# Minibinder substitutions against a dioxygenase ferredoxin

The target was the ferredoxin component of the naphthalene 1,2-dioxygenase/salicylate 5-hydroxylase systems, from the PVC group.

Target sequence: MPWIKAAKSQDVPVGTGKLVIVDDYLIALFNVDGVFYAIDDACPHQGAPLSDGRVEGCVAICPWHGAEFDVTTGKLLGGPGVRDVQAYAVKTKEDDVLIEVP

Starting binder and first template: MKLTKEEAIEIVKERQEELDIELFEIIEIYKDENGNYIVVAVLAKGKKSGKIFYIAYVIDENGIPLSVYSDDEEEVKKYIKR

The predicted pose of the binder on its target:
Amino acid sequence: MPWIKAAKSQDVPVGTGKLVIVDDYLIALFNVDGVFYAIDDACPHQGAPLSDGRVEGCVAICPWHGAEFDVTTGKLLGGPGVRDVQAYAVKTKEDDVLIEVP
Amino acid sequence: MKLTKEEAIEIVKERQEELDIELFEIIEIYKDENGNYIVVAVLAKGKKSGKIFYIAYVIDENGIPLSVYSDDEEEVKKYIKR
Repeated sequence: MPWIKAAKSQDVPVGTGKLVIVDDYLIALFNVDGVFYAIDDACPHQGAPLSDGRVEGCVAICPWHGAEFDVTTGKLLGGPGVRDVQAYAVKTKEDDVLIEVP
Repeated sequence: MKLTKEEAIEIVKERQEELDIELFEIIEIYKDENGNYIVVAVLAKGKKSGKIFYIAYVIDENGIPLSVYSDDEEEVKKYIKR
């Protein structure tokens, strides 16, 4: 599976999320204490962007109805949700953030 | 001061620029019964599939956008009407 450059590390400040569009995937890229994690951006509840929500530790919180997801695994942790989201492998190379997509 | 159509469009443009989106196409813009602007636009085109992803913005009178997206234009409008 290919590794695709999704962002520059400087464009995703610590404690924030950013929508990145990689091939056919809408991905929320989070910077948690300098470590990057990637999950599907579309909340499975009603399509709200997880990248616009809060991130507290490794928990992404959907901005519309507060569904909570583990950004390291994509697992639904709580709140109104219907299923887990896909998590994606992330690595950094210099100042590039690379995401592995199918 | 009430948000104008032109101001709503500018808010969407600024949001799209933050997302680094190369495609920007407004499909529909209208005012809902609560006074919010609804802007339906193209969010992205899948590089491999060519699938079009749609976004709908709900912009209240204060200019605060909320958004949802889907690969189905009618589904995104349905999400917004709630």

All structures and outcomes were computed, with nothing measured in the lab.

## Trial 1: Lys47→Glu/Tyr69→Phe

Carrying Lys47→Glu/Tyr69→Phe, the modelled complex appeared less stable than the template. Loop residue Lys47 had lain against target Asp23 and Asp24, where glutamate might be repelled. Strand residue Tyr69 had packed against target Leu26, Asp41, Ala42 and Pro49 and hydrogen-bonded to Asp41, a bond phenylalanine's ring cannot make. No reliable binding mode emerged.

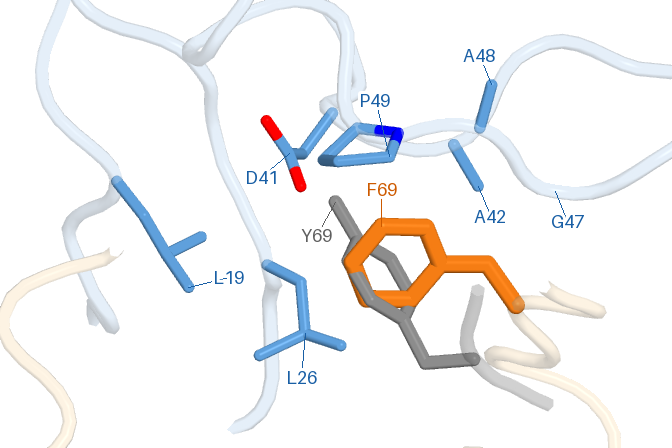
Tyr69→Phe near target Leu26, Asp41 and Pro49, with the old side chain gray, the new one orange and target residues blue. Dashes in these pictures mark polar contacts in a single prediction; only those that persist from model to model count as bonds in the text.

## Trial 2: Leu66→Ser/Tyr69→Phe

Leu66→Ser/Tyr69→Phe was predicted to be unfavorable. Leu66 had rested against target Trp64, and serine offers that ring little nonpolar surface. Position 69 again lacked its hydroxyl. The binder's placement became uncertain, and either substitution could have been responsible.

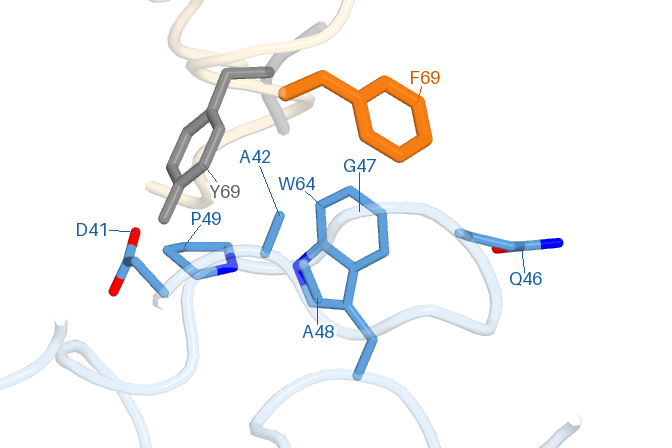
Tyr69→Phe with target Asp41, Ala42, Pro49 and Trp64.

## Trial 3: Phe53→Met/Tyr79→Trp

What Phe53→Met/Tyr79→Trp did was reduce predicted binding. Strand residue Phe53 had packed against target Asp24 and Leu26, and Tyr79, in the second helix, against target Gln46. Flexible methionine or bulkier tryptophan may have fitted poorly, but no dependable complex was available to show which.

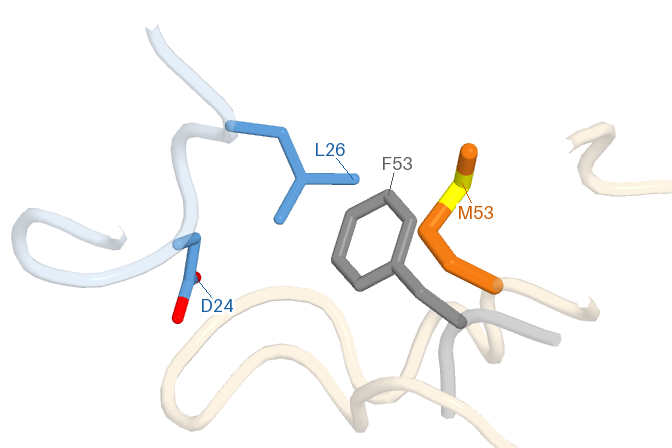
Phe53→Met beside target Asp24 and Leu26.

## Trial 4: Val68→Ser/Ile80→Val

With Val68→Ser/Ile80→Val, the modelled complex appeared more stable, and this became the template. In the fourth strand, Val68 had packed against target Gly47 and Trp64. Serine kept the Trp64 contact and hydrogen-bonded to the target's Gln46 backbone, suggesting that a small polar group suited this spot. Val80 settled against Trp64, which Ile80 had only grazed, and binder Tyr79 reached target Gly47.

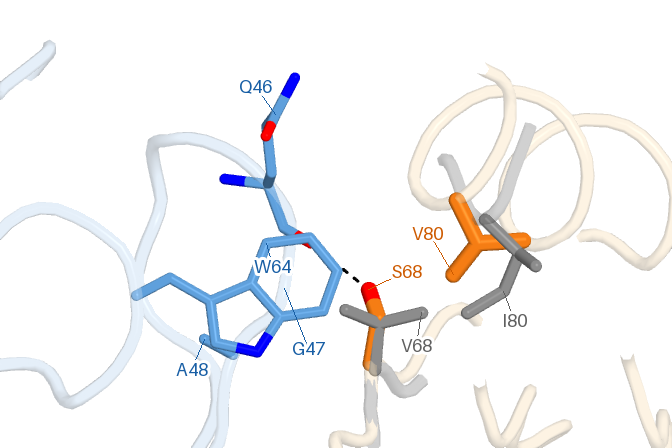
Val68→Ser/Ile80→Val with target Gln46, Gly47 and Trp64.

## Trial 5: Leu43→Arg

Leu43→Arg was computed to be strongly unfavorable. Leu43, in the second strand, had made a hydrophobic contact with target Leu26. The variant had no convincing placement, probably because a long, charged side chain was a poor partner for that nonpolar surface.

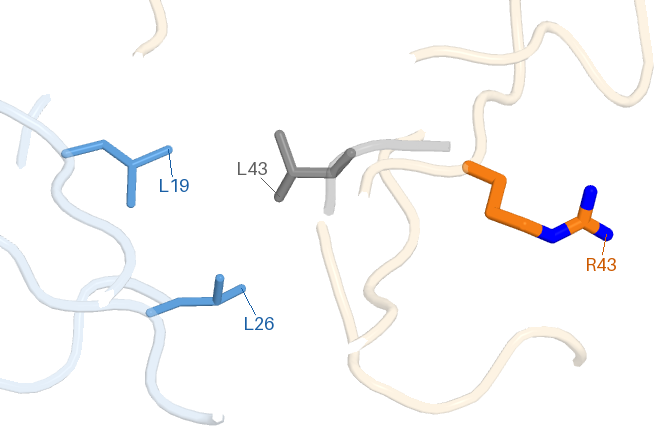
Leu43→Arg, laid onto the template's pose, near target Leu19 and Leu26.

## Trial 6: Arg15→Phe

Arg15→Phe reduced predicted binding. From the first helix, Arg15 had formed a salt bridge with target Asp52, whereas phenylalanine found no lasting contact. Losing that charge pair was the likely cost.

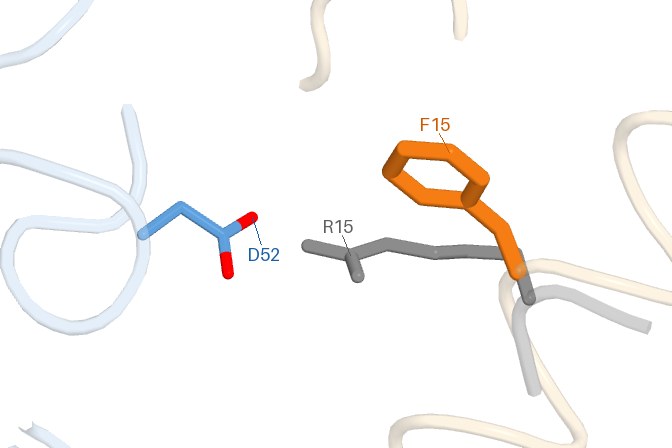
Arg15→Phe beside target Asp52.

## Trial 7: Ile52→Thr/Ser68→Val

The modelled complex carrying Ile52→Thr/Ser68→Val appeared less stable than the template. Binder position 52 had no steady target contact in either form. Val68 regained its packing on target Gly47 but gave up the hydrogen bond to Gln46. Binder Val80 lost target Trp64, while Tyr69 picked up target Leu19. This supported a role for Ser68, though Thr52 could have acted through the fold.

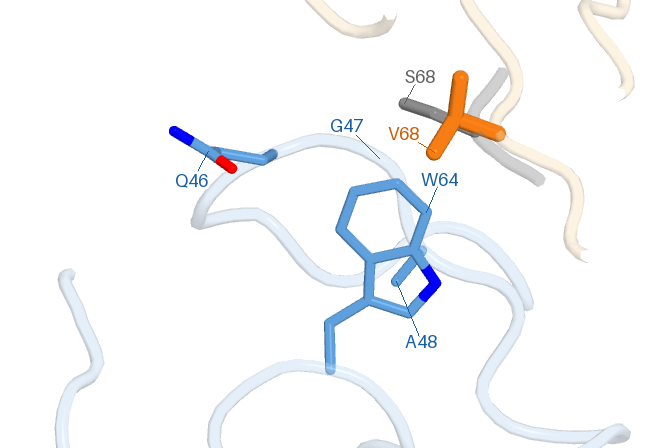
Ser68→Val with target Gln46, Gly47 and Trp64.

## Trial 8: Ser68→Val/Tyr69→Phe

The prediction for Ser68→Val/Tyr69→Phe was unfavorable. The pair removed two neighboring hydroxyls from positions that had hydrogen-bonded to target Gln46 and Asp41. No trustworthy arrangement was found, consistent with this strand needing polar anchors as well as packing.

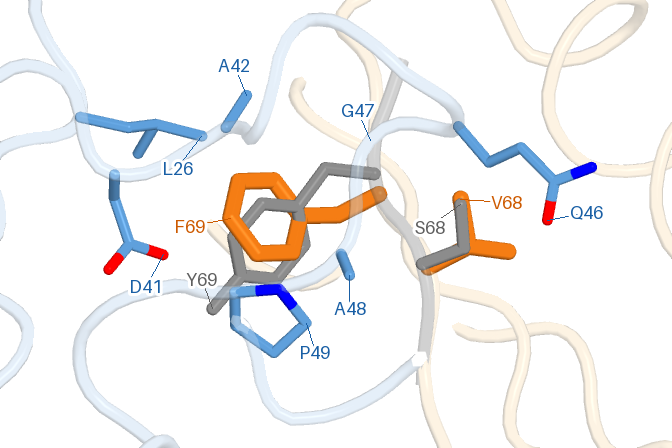
Ser68→Val/Tyr69→Phe near target Asp41, Gln46, Gly47 and Pro49.

## Trial 9: Leu19→Val/Ser68→Asp

What Leu19→Val/Ser68→Asp did was sharply reduce predicted binding. Binder Leu19 had no steady target contact in this template, though β-branched valine might have unsettled its helix. Aspartate put a charge beside target Trp64 and, unlike serine, could not donate a hydrogen bond to the Gln46 backbone. The binding mode was unresolved.

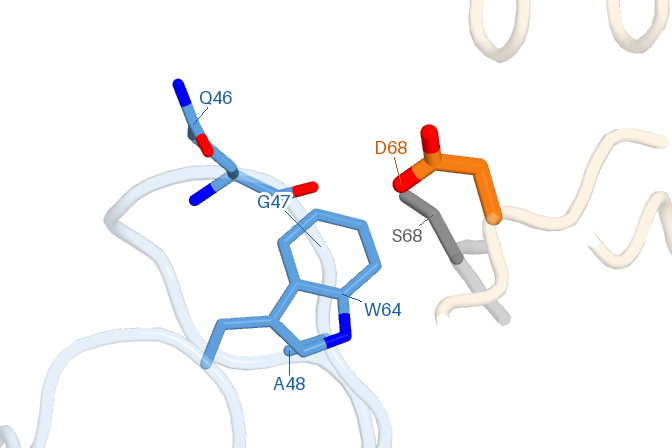
Ser68→Asp with target Gln46, Gly47 and Trp64.

## Trial 10: Gln16→Glu/Ser67→Arg

Carrying Gln16→Glu/Ser67→Arg, the modelled complex appeared far more stable, and both substitutions entered the template. Ser67 had made a backbone hydrogen bond with target Trp64. Arginine instead packed along target Pro49, hydrogen-bonded to Ser51 and formed a salt bridge with Asp52. Position 16 had no steady contact before or after, so Arg67 was the likelier contributor, though it was not tested alone.

Elsewhere, binder Leu43 gained target Ile21, while Lys48 stopped packing on target Asp23 and Val80 on target Trp64.

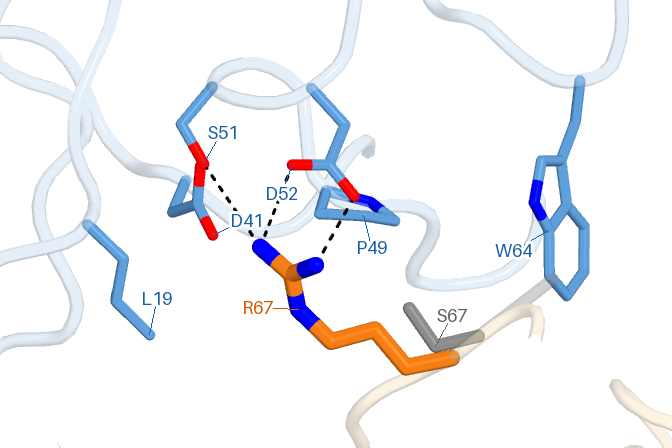
Ser67→Arg with target Pro49, Ser51, Asp52 and Trp64.

## Trial 11: Val40→Ile

Val40→Ile was predicted to be strongly unfavorable. Neither side chain made steady target contact. Yet binder Leu43 lost target Ile21, Arg67 lost its bond to target Ser51, and Tyr69 stopped packing on target Asp41, while Lys48 regained target Asp23. The extra carbon in the second strand may have shifted the sheet that presented the interface.

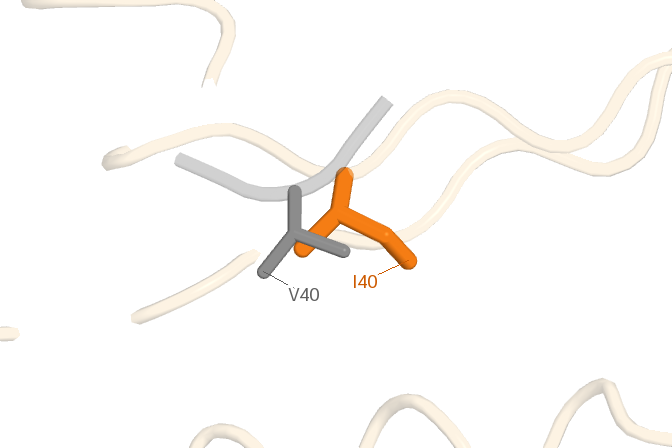
Val40→Ile, with no target residue close enough to be drawn.

## Trial 12: Leu43→Glu/Ser49→Glu

Leu43→Glu/Ser49→Glu greatly reduced predicted binding. Leu43 had packed against target Ile21 and Leu26, and loop residue Ser49 had hydrogen-bonded to target Asp24. The binder could no longer be placed reliably, plausibly because one carboxylate faced a hydrophobic patch and the other a like charge.

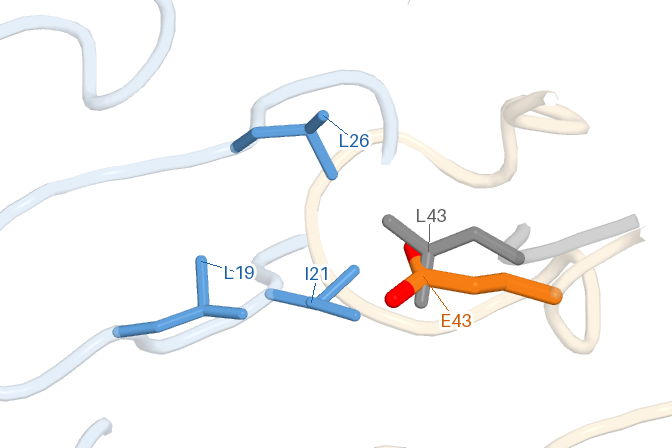
Leu43→Glu, laid onto the template's pose, near target Leu19, Ile21 and Leu26.

## Trial 13: Ser49→Gly

With Ser49→Gly, the modelled complex appeared far less stable than the template. Serine had held target Asp24 through both backbone and side-chain hydrogen bonds. Glycine removed the hydroxyl and probably loosened the loop, and no clear binding mode remained. Here the loss came without any added charge.

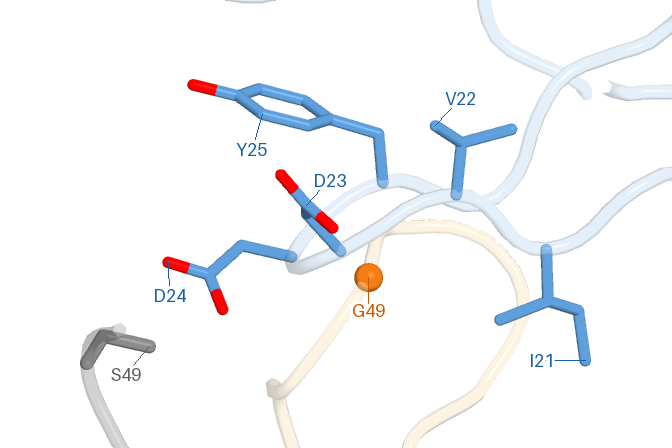
Ser49→Gly, laid onto the template's pose, near target Asp23, Asp24 and Tyr25.

## Trial 14: Ser49→Asp/Arg67→Leu

Ser49→Asp/Arg67→Leu was computed to be highly unfavorable. Aspartate replaced the hydrogen-bond donor facing target Asp24 with another acid. Leucine might still have packed on target Pro49, but could not reproduce arginine's bonds to Ser51 and Asp52. Either could explain why the complex was poorly defined.

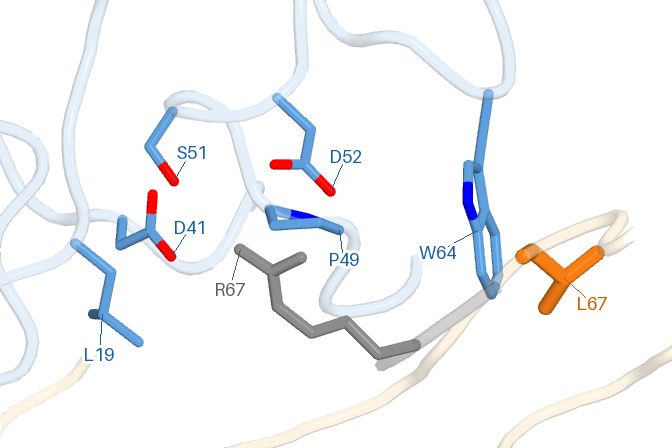
Arg67→Leu, laid onto the template's pose, near target Pro49, Ser51 and Asp52.

## Trial 15: Leu43→Ile/Leu66→Gln

What Leu43→Ile/Leu66→Gln did was cut predicted binding sharply. Gln66 still packed against target Trp64, as leucine had. Ile43, however, lost target Ile21 and Leu26, and binder Asp20 lost a salt bridge with target Lys18. Position 43 seemed to need leucine's shape as well as its hydrophobicity, although Gln66 may have shared the cost.

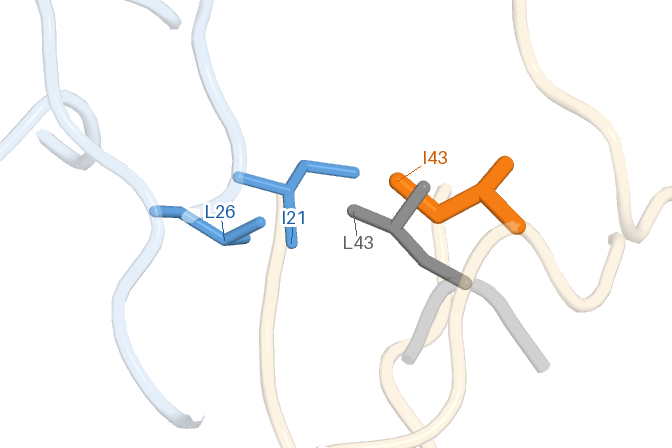
Leu43→Ile beside target Ile21 and Leu26.

## Trial 16: Phe53→Ile

Carrying Phe53→Ile, the modelled complex appeared far more stable, and it became the template. Isoleucine packed against target Asp24 and Leu26, just as phenylalanine had, but its surroundings changed. Binder Ile21 met target Ile21, binder Lys51 packed on target Asp24, and Lys47 made a new backbone hydrogen bond to target Asp23. Binder residues 47–49 lost their backbone bonds to Asp24.

The smaller, strand-favoring side chain may have let this region settle better, though the contacts alone did not explain so large a gain.

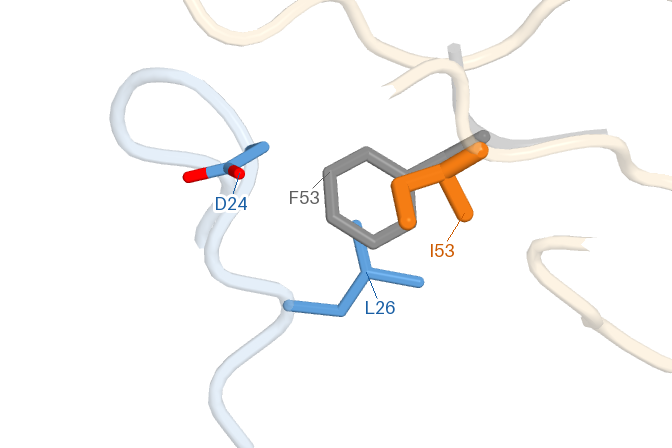
Phe53→Ile beside target Asp24 and Leu26.

## Trial 17: Ile21→Ala/Ser68→Val

The prediction for Ile21→Ala/Ser68→Val was strongly unfavorable. Binder Ile21, in a loop, had packed against target Leu19 and Ile21, and alanine was probably too short to cover them. Valine again removed the hydroxyl that bonded to target Gln46. No credible docking arrangement emerged.

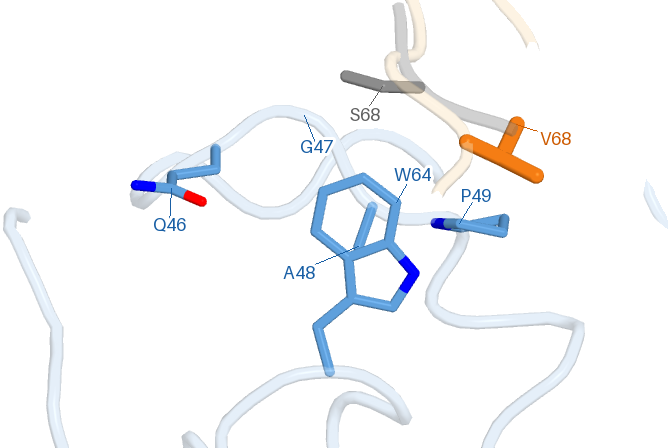
Ser68→Val, laid onto the template's pose, near target Gln46, Gly47 and Trp64.

## Trial 18: Lys51→Tyr/Ser68→Tyr

Lys51→Tyr/Ser68→Tyr greatly weakened predicted binding. Lys51 had lain against target Asp24, and tyrosine removed its complementary charge. Tyr68 kept a hydroxyl, but on a ring probably too large for serine's place between target Gln46 and Trp64. The binder's position was too uncertain to separate these effects.

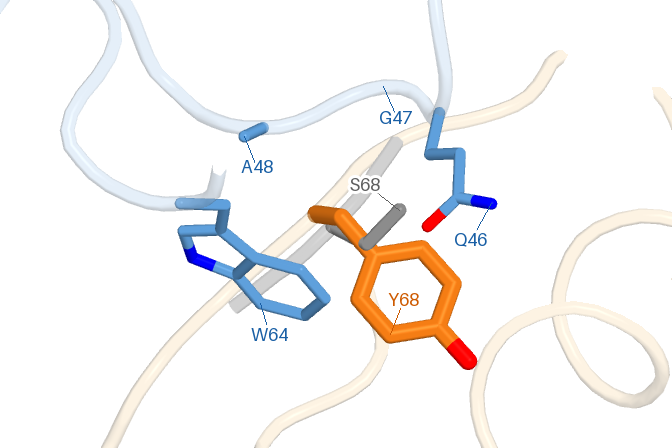
Ser68→Tyr with target Gln46, Gly47 and Trp64.

## Trial 19: Arg67→Glu/Ser68→Val

With Arg67→Glu/Ser68→Val, the modelled complex appeared far less stable than the template. Arg67 had packed on target Pro49 and paired with Asp52, which glutamate would be expected to repel. Valine also gave up the hydrogen bond to target Gln46. No reliable complex was obtained.

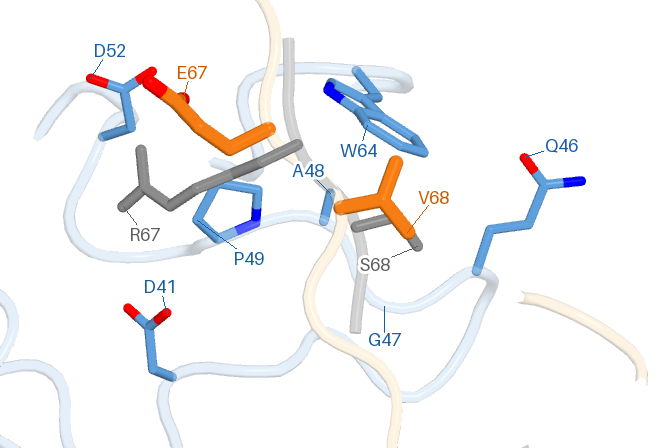
Arg67→Glu/Ser68→Val near target Gln46, Pro49, Asp52 and Trp64.

## The final design

The best design was the template from trial 16, carrying Gln16→Glu/Phe53→Ile/Ser67→Arg/Val68→Ser/Ile80→Val. It was predicted to bind far better than the starting design, with a confidently modelled interface.

Final sequence: MKLTKEEAIEIVKEREEELDIELFEIIEIYKDENGNYIVVAVLAKGKKSGKIIYIAYVIDENGIPLRSYSDDEEEVKKYVKR

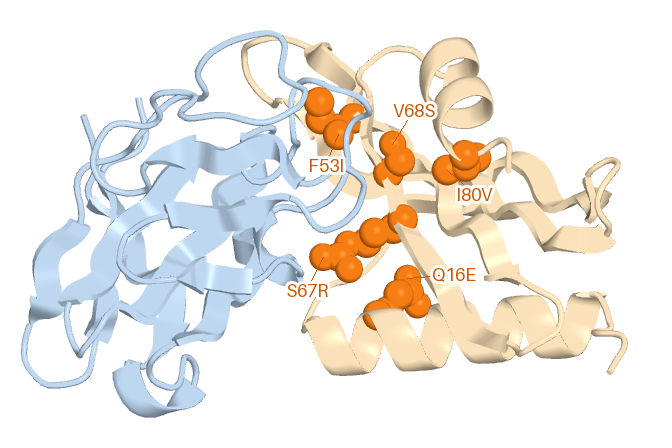
The whole final complex, with the target pale blue, the binder pale orange and the side chains that differ from the start as orange spheres.

## What this target wants from a binder

The predictions favored a fourth strand combining polar bonds with packing: Arg67 against target Pro49 and Asp52, a small hydrogen-bond donor such as Ser68 at the target's Gln46 backbone, and Tyr69 bonded to target Asp41 and the Gly47 backbone. Binder Tyr79 covered target Gln46 and Gly47 alongside. Every variant that replaced Ser68 or Tyr69 fared worse, though each also carried a second substitution.

The target's hydrophobic patch of Leu19, Ile21 and Leu26 was best met by aliphatic side chains of suitable shape: binder Ile21, Leu43 and Ile53, the last clearly preferred to phenylalanine. Around it, the predictions favored complementary polar groups, with binder Arg15 at target Asp52, Asp20 at target Lys18, and Lys47, Ser49 and Lys51 at target Asp23 and Asp24.

The models argued against acids facing those target aspartates, charge at binder position 43, removal of the Ser49 hydroxyl, and bulk or charge at position 68. Even slight extra bulk at binder position 40, away from the target, was strongly disfavored.